# A helical minibinder against YoeB

The starting design, an 89-residue minibinder, sat with its first and third helices against a largely helical face of YoeB, a putative mRNA interferase from Bacteroidota.

Target sequence: MEDETYKLKYSDEYLNHLKKHLKSGQRKVLAKIDSLLDEIETHPTTGTGQVEPLKGYGERNVYSRRIDKKHRLTYEVFEEERYIEILSAYGHYE

Starting design: NYEEYEVYLKNGNYVARFDSPEAYEFIKELYSLLEFLGITPEVYKKLSPRAKERIKELLEAFIDQSMDDEEIKKELKEALEKLLALYEQ

In silico complex, binder last:
Amino acid sequence: MEDETYKLKYSDEYLNHLKKHLKSGQRKVLAKIDSLLDEIETHPTTGTGQVEPLKGYGERNVYSRRIDKKHRLTYEVFEEERYIEILSAYGHYE
Amino acid sequence: NYEEYEVYLKNGNYVARFDSPEAYEFIKELYSLLEFLGITPEVYKKLSPRAKERIKELLEAFIDQSMDDEEIKKELKEALEKLLALYEQ
């Protein structure tokens, strides 16, 4: 069985968040996001960034990872279909 | 009046000619984005194969987000392939 990676899909909101980081010249943020995506596509629920499931999505498998002090990366895992939708990459609430 | 929607890299290498003004303007935006990120051909050549693939995936996602016409999307994705291939030279 060679199902080692998930296919990544990018939501419109995530793409808009990336544009904001690009316009702000946030190169370290962008590098961290890329590093997190590497982990997510192979181990979506474990790894760096203080992985945690998000409450409030009911039956949806939505997770959060820390990008930095200001920003979180959120994503939804579709285990049966073997893909992950990247939902957001800007801001957070503490 | 005759208009050619041709795109060149700063070093003069030809990328593509477009039939559509929207595609022409958008590929220039993608090229500007690479420059803004500091992803020059020199930097790009040193990236891992997976990092190069993720750049392509991201730029294709922006194309899909910004365009509805499938022929324009195809035109842009083909030009993107050429652009990144020129970065490898």
């Amino acid at each position: 069985m060679e199902d080692e990676t998930y296919k990544l899909k990018y939501s419109d909101e995530y793409l808009n968040h990336l544009k904001k980081h690009l316009k702000s010249g946030q190169r370290k943020v962008l590098a961290k996001i890329d590093s997190l995506l590497d982990e997510i596509e192979t181990h979506p629920t474990t790894g760096t960034g203080q992985v945690e499931p998000l409450k409030g999505y009911g039956e949806r498998n939505v997770y959060s990872r820390r990008i930095d002090k200001k920003h979180r990366l959120t994503y939804e895992v579709f285990e049966e279909e073997r893909y992950i939708e990247i939902l957001s990459a800007y801001g957070h609430y503490e | 009046n005759y208009e050619e929607y041709e795109v060149y890299l700063k070093n003069g290498n030809y990328v593509a000619r477009f039939d559509s003004p929207e595609a022409y303007e958008f590929i220039k935006e993608l090229y500007s984005l690479l420059e803004f990120l500091g992803i020059t051909p020199e930097v790009y050549k040193k990236l891992s194969p997976r990092a190069k693939e993720r750049i392509k995936e991201l730029l294709e996602a922006f194309i899909d987000q910004s365009m509805d016409d499938e022929e324009i999307k195809k035109e842009l994705k083909e030009a993107l392939e050429k652009l990144l291939a020129l970065y490898e030279q």

On binder helix 1, L33, F36 and L37 gathered around target L22. Helix 3 began with R50 and R54 facing an acidic patch, target D34, D38 and E41. It then laid L58, A61 and F62 along target L15, L18 and K19, and ended with Q65 hydrogen-bonded to the target's D12 backbone, N16 and K19.

All structures and effects here came from comparing computed models, not from measurements. Each round made replacements in the best binder so far, called the reference.

## The two ends of helix 3

Round 1 tried A61->K/F62->L/Q65->P, and predicted binding was far worse than for the starting design. All three original side chains had touched target L15. The variant could not be placed reliably, so its contacts offered no explanation, although proline may have disturbed the helix.

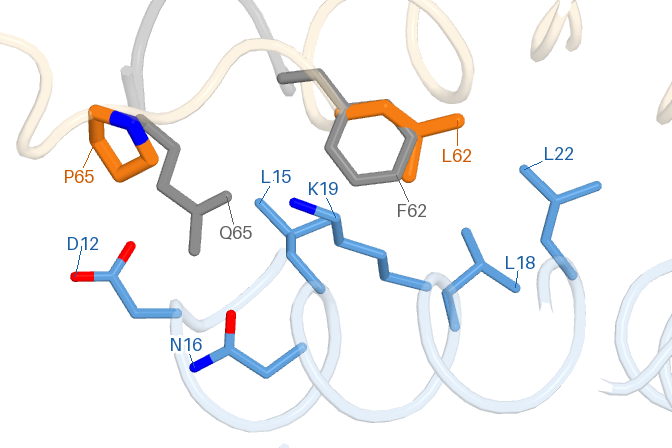
F62->L/Q65->P near target D12, L15, N16 and K19, with old side chains gray, new ones orange and target residues blue. The close-ups each come from a single predicted structure, whose polar contacts are dashed; a bond that most other predictions lack is treated as absent in the text.

With A51->K in round 2, predicted binding appeared greatly enhanced. Alanine had made no lasting contact, whereas lysine reached target D34 and D38 to form salt bridges, presumably making fuller use of the acidic patch. Binder R54 also gained a hydrogen bond to the target's D34 backbone, and binder L58 settled against target Y10. This variant became the reference.

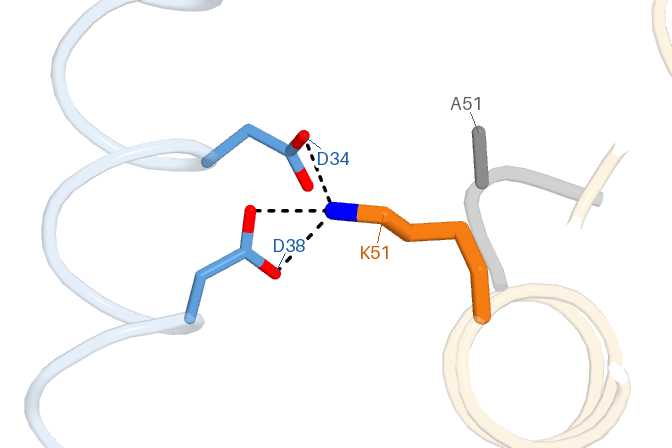
A51->K beside target D34 and D38.

Adding Q65->F in round 3 was expected to weaken binding. The ring lay against target D12, L15 and N16, but could not reproduce glutamine's hydrogen bonds. In this background, the packing apparently did not repay their loss.

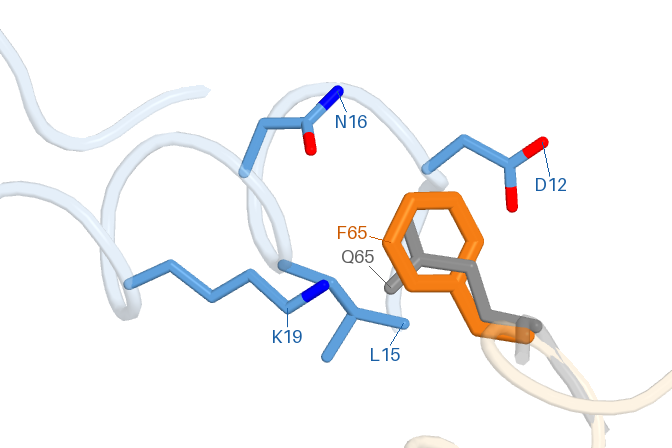
Q65->F with target D12, L15, N16 and K19.

In round 4, R54->Y/A61->R made the modelled binder bind far worse. Tyrosine turned to target Y10 and Y14, abandoning arginine's salt bridges across the acidic patch. The new R61 paired with target D12, while binder Q65 lost its bond to that residue's backbone. The lost salt bridges seemed the likelier cause, though the replacements were not separated.

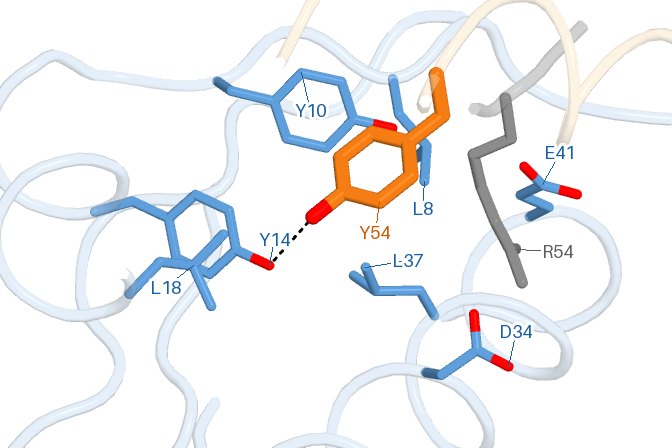
R54->Y among target Y10, Y14, D34, L37 and E41.

Computationally, the round 5 binder carrying L33->D/K51->Q/R54->Y bound far less favorably than the reference. No trustworthy arrangement of the complex emerged. On chemical grounds, it had both removed positive charges facing the acidic patch and put a carboxylate where leucine had covered target L22.

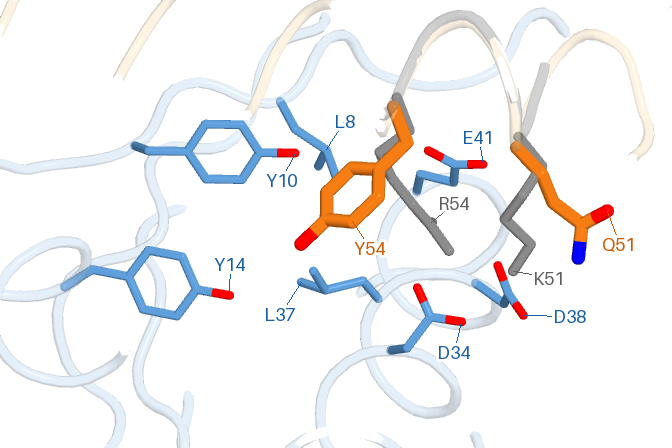
K51->Q/R54->Y, with the variant laid onto the earlier design's pose, near target D34, D38 and E41.

Round 6 set Q65->P alone against the reference, and the prediction was far worse. Proline kept none of glutamine's contacts around target D12, L15, N16 and K19. Lacking a backbone amide hydrogen, it probably also distorted the end of the helix.

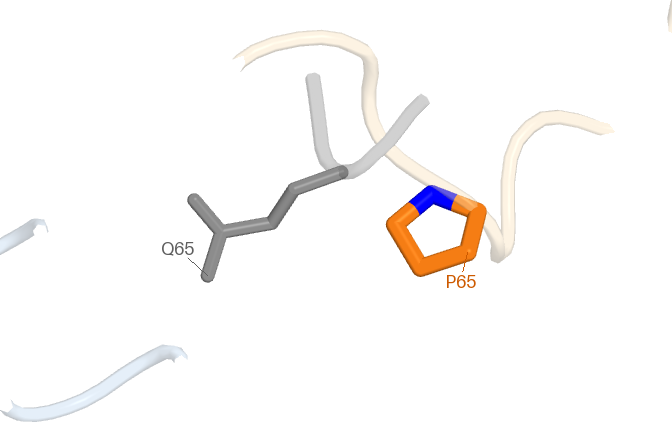
Q65->P, with the old binder laid onto the new pose.

In the presence of L34->E/R50->S/K51->S, round 7, modelled binding was greatly diminished. Binder S50 still hydrogen-bonded to target E41, but S51 only grazed target D38, and the salt bridges from both positions were gone. Binder E34 made no regular contact, yet its neighbors L33 and F36 lost their holds on target L22 and R27, respectively. Either helix could have contributed.

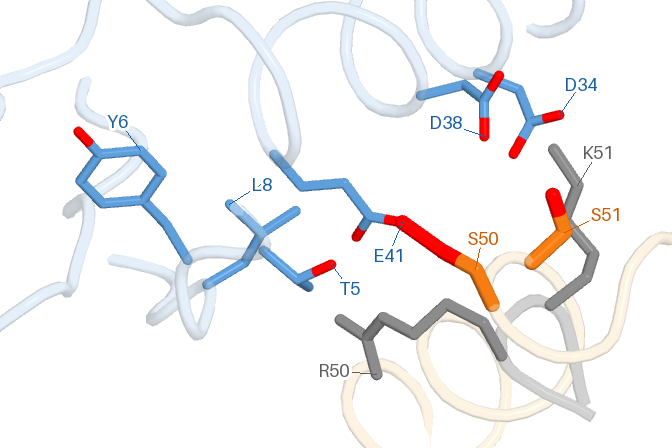
R50->S/K51->S facing target D34, D38 and E41.

## The hydrophobic middle and its flanks

Introducing L58->V/F62->Y in round 8 was predicted to loosen binding. The shorter valine retained target Y10 but no longer reached L18, and tyrosine kept target K19 while leaving L15 and L18. Poorer coverage of those target leucines plausibly explained the decline.

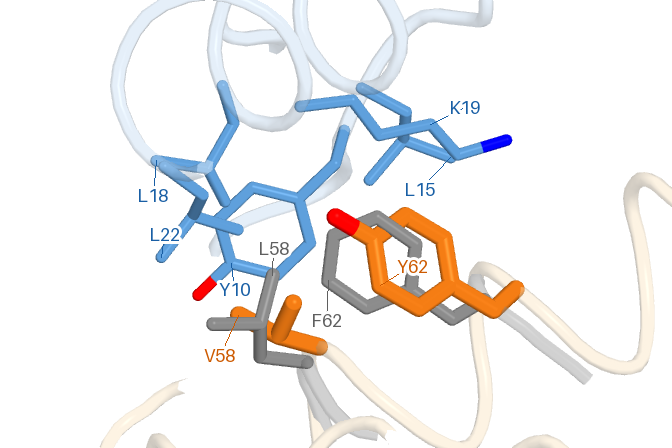
L58->V/F62->Y against target Y10, L15, L18 and K19.

In round 9, S32->M/Q65->F made the design a better predicted binder, and it became the reference. Methionine reached target L22, which serine had not, and binder L33 and L37 picked up target L30 and D34. F65 sat as it had in round 3, while binder F62 let go of target L15 and L18. Because only M32 distinguished this variant from that of round 3, the methionine accounted for the advantage, at least alongside F65.

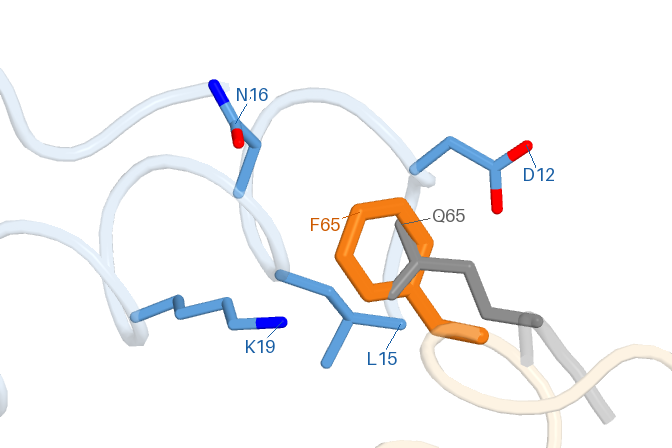
Q65->F beside target D12, L15, N16 and K19.

The round 10 binder, carrying R54->W, was computed to bind far less favorably. Arginine had laid its stem against target L8 and L37 while pairing with D34, D38 and E41. Tryptophan merely brushed target Y10 and E41, and binder L58 came away from target L18. This single replacement suggested that bulk could not substitute for a flexible, positively charged side chain here.

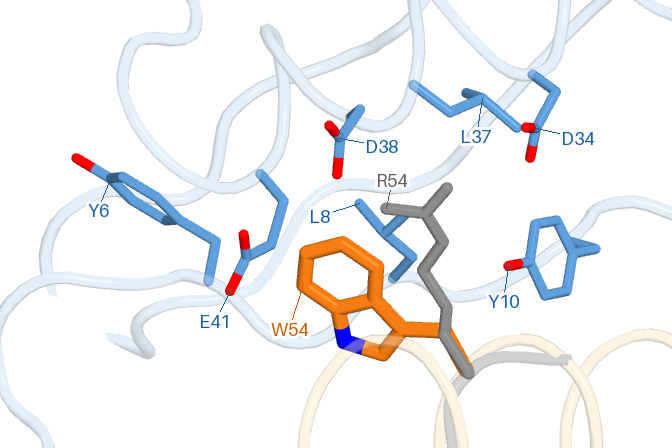
R54->W among target L8, Y10, D34, L37, D38 and E41.

Round 11 compared I27->F/F36->M/E57->D with the reference, and the prediction was about equivalent, so the reference stayed. Binder position 27 remained off the interface, and D57 preserved glutamate's salt bridge to target K7. M36 exchanged target L22 for Q26 while still covering G25, R27 and L30, apparently an adequate hydrophobic stand-in.

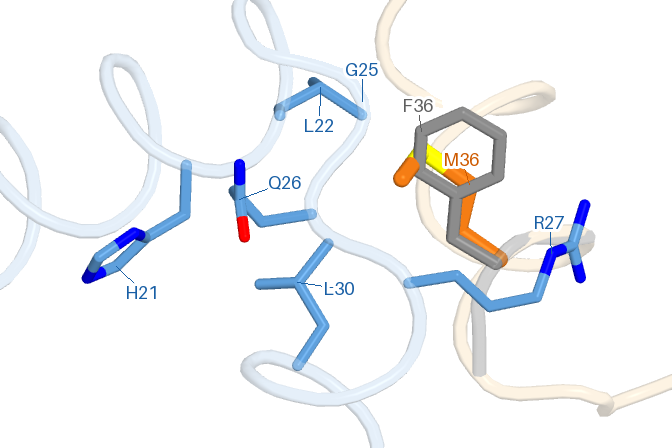
F36->M near target L22, G25, Q26, R27 and L30.

With K51->A/F62->L in round 12, predicted binding fell sharply. Alanine gave up the salt bridges to target D34 and D38, while leucine contacted target L15 in place of K19 and L22. Given round 2, the missing lysine was the natural suspect, and a new hydrogen bond from binder S66 to target K19 did not compensate.

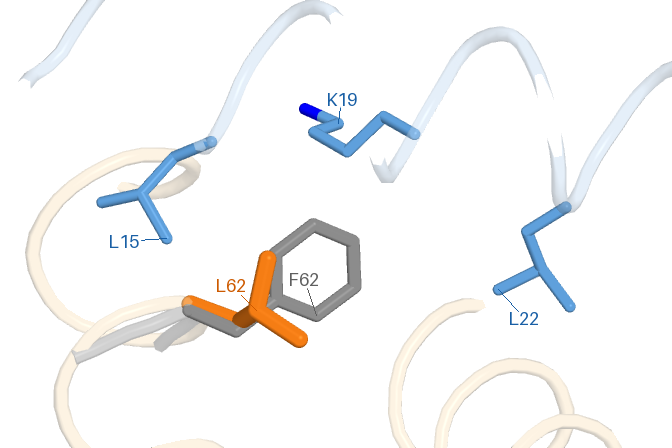
F62->L beside target L15, K19 and L22.

Adding K51->R/R54->Y in round 13 was expected to make binding much weaker. Binder R51 paired with target D34, D38 and E41, so the patch still had a partner. Y54, however, bonded to the target's Y6 backbone and gave up the packing against target L8 and L37, and binder L58 again lost target L18. Nearby charge apparently could not replace the particular fit of R54.

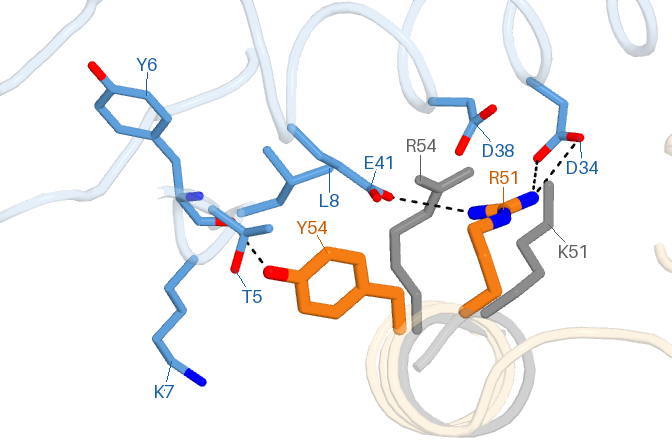
K51->R/R54->Y with target Y6, L8, D34, D38 and E41.

## Helix 1 and the far end of helix 3

In round 14, F36->K/F62->Y left predicted binding about the same, and neither replacement was kept. Lysine still lay along target L22, R27 and L30, presumably through its aliphatic stem, despite the like charge of R27. Y62 retained target K19 but left L22, which binder E29 now touched.

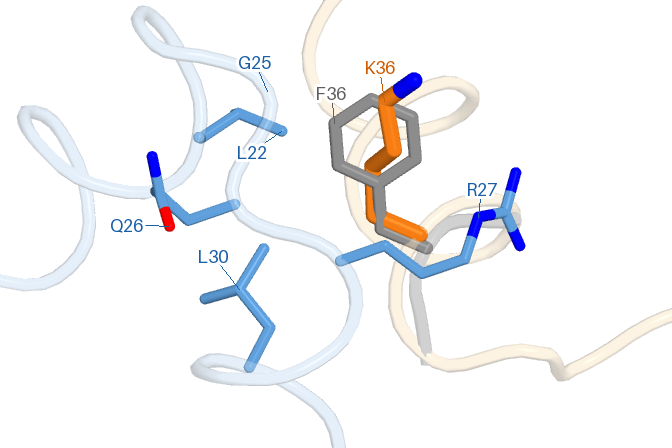
F36->K near target L22, G25, R27 and L30.

Computationally, the binder carrying F65->Q/K73->A in round 15 bound less favorably than the reference. Glutamine recovered its hydrogen bonds, and binder position 73 had no steady contact in either form. On helix 1, however, M32, L33 and L37 lost target L22, L30 and D34, respectively. Set beside round 3, this suggested that the preference at binder position 65 depended on how the rest of the interface was seated.

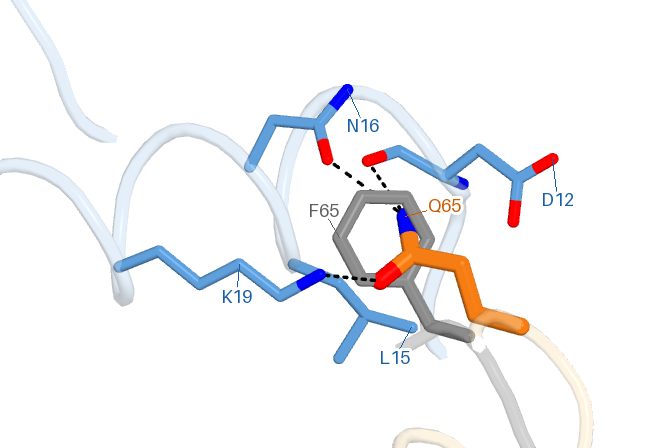
F65->Q with target D12, L15, N16 and K19.

Round 16 tested F36->Q alone, and predicted binding came out far worse. Glutamine stayed against target L22, R27 and L30, losing only G25. A polar amide may cover this surface less well than a ring, a methionine or a long lysine stem, but the contacts did not explain so large a drop.

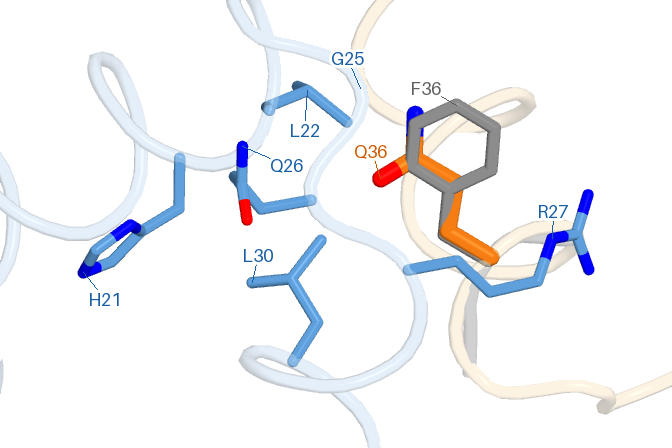
F36->Q against target L22, G25, R27 and L30.

In the presence of E29->Q/E35->Q/F65->M, round 17, modelled binding was much diminished. Binder position 29 lost a salt bridge to target K23, and position 35 lost a backbone hydrogen bond to target R27. M65 touched the same residues as phenylalanine, but binder M32 slipped off target L22, and binder L33 and L37 off target L30. A looser helix 1 was a plausible cause, though no single replacement could be blamed.

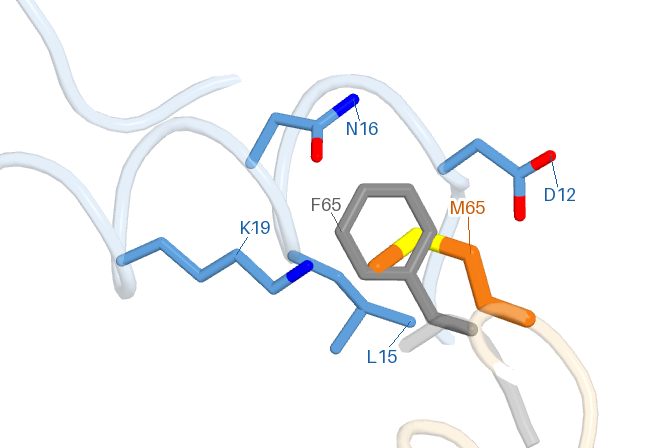
F65->M beside target D12, L15, N16 and K19.

Adding F62->L/F65->Q/D68->K in round 18 was predicted to tighten binding, and this variant became the reference. L62 rested on target L15 and K19, Q65 regained its hydrogen bonds, and binder S66 bonded to target K19. Unlike in round 15, helix 1 kept its packing. Leucine may have let both regions seat together, but binder K68, in a loop without steady target contact, could have contributed indirectly.

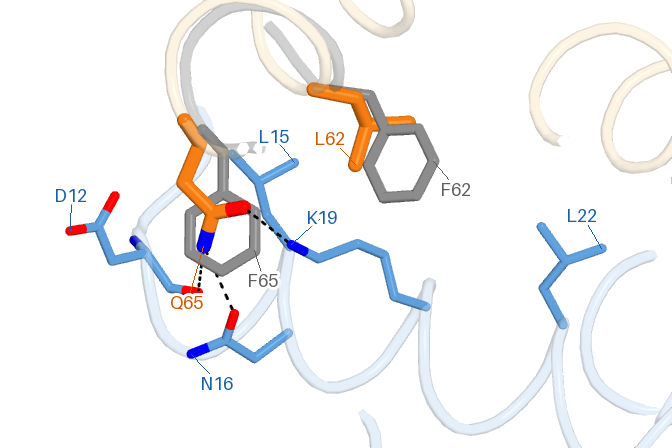
F62->L/F65->Q along target D12, L15, N16, K19 and L22.

In round 19, L33->W/L37->F/Q65->S made the design a far worse predicted binder. W33 shifted toward target L18 and K19 and off L30, F37 lost target D34, and binder M32 lost target L22. The short S65 bonded only to target D12. Crowding on helix 1 and reduced reach on helix 3 may both have mattered.

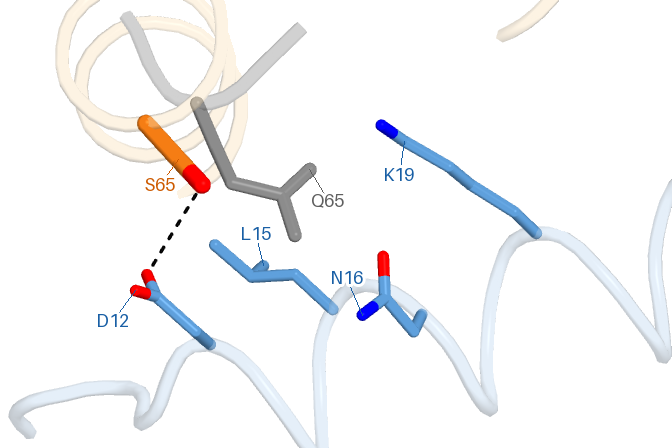
Q65->S near target D12, L15, N16 and K19.

## The interface as a whole

The best design was that of round 18, predicted to bind far better than the start. It carried S32->M/A51->K/F62->L/D68->K, with position 65 back at glutamine.

Final design: NYEEYEVYLKNGNYVARFDSPEAYEFIKELYMLLEFLGITPEVYKKLSPRKKERIKELLEALIDQSMKDEEIKKELKEALEKLLALYEQ

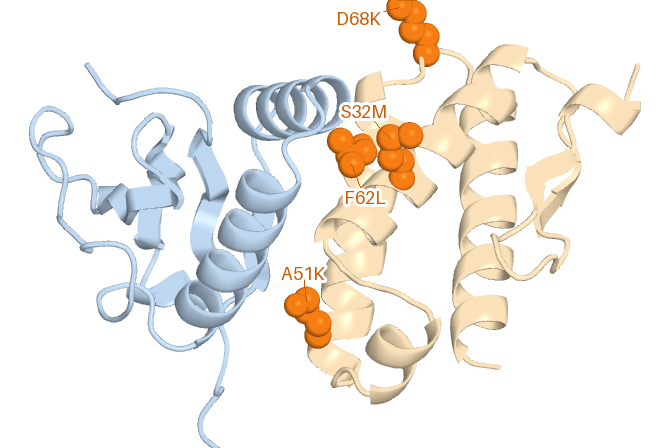
The final complex, with the target pale blue, the binder pale orange and side chains that differ from the start as orange spheres.

Above all, the predictions favored long, positively charged side chains facing target D34, D38 and E41: lysine at binder position 51 and arginine at 54, supported by R50. Every variant with an aromatic residue at 54, or with K51 replaced by a neutral residue, fared far worse.

Over target L22 and L30, they favored hydrophobic cover from binder M32, L33, F36 and L37. Position 36 tolerated methionine or lysine in combination with other replacements, but not glutamine alone. Along target Y10, L15 and L18, the preferred set was binder L58, A61 and L62, although leucine at 62 was never tested by itself.

At binder position 65, the models favored hydrogen-bonding glutamine provided helix 1 stayed seated, with phenylalanine workable alongside M32. They argued against proline there, and against combinations that pulled helix 1 off the target's leucines, even when these restored hydrogen bonds elsewhere.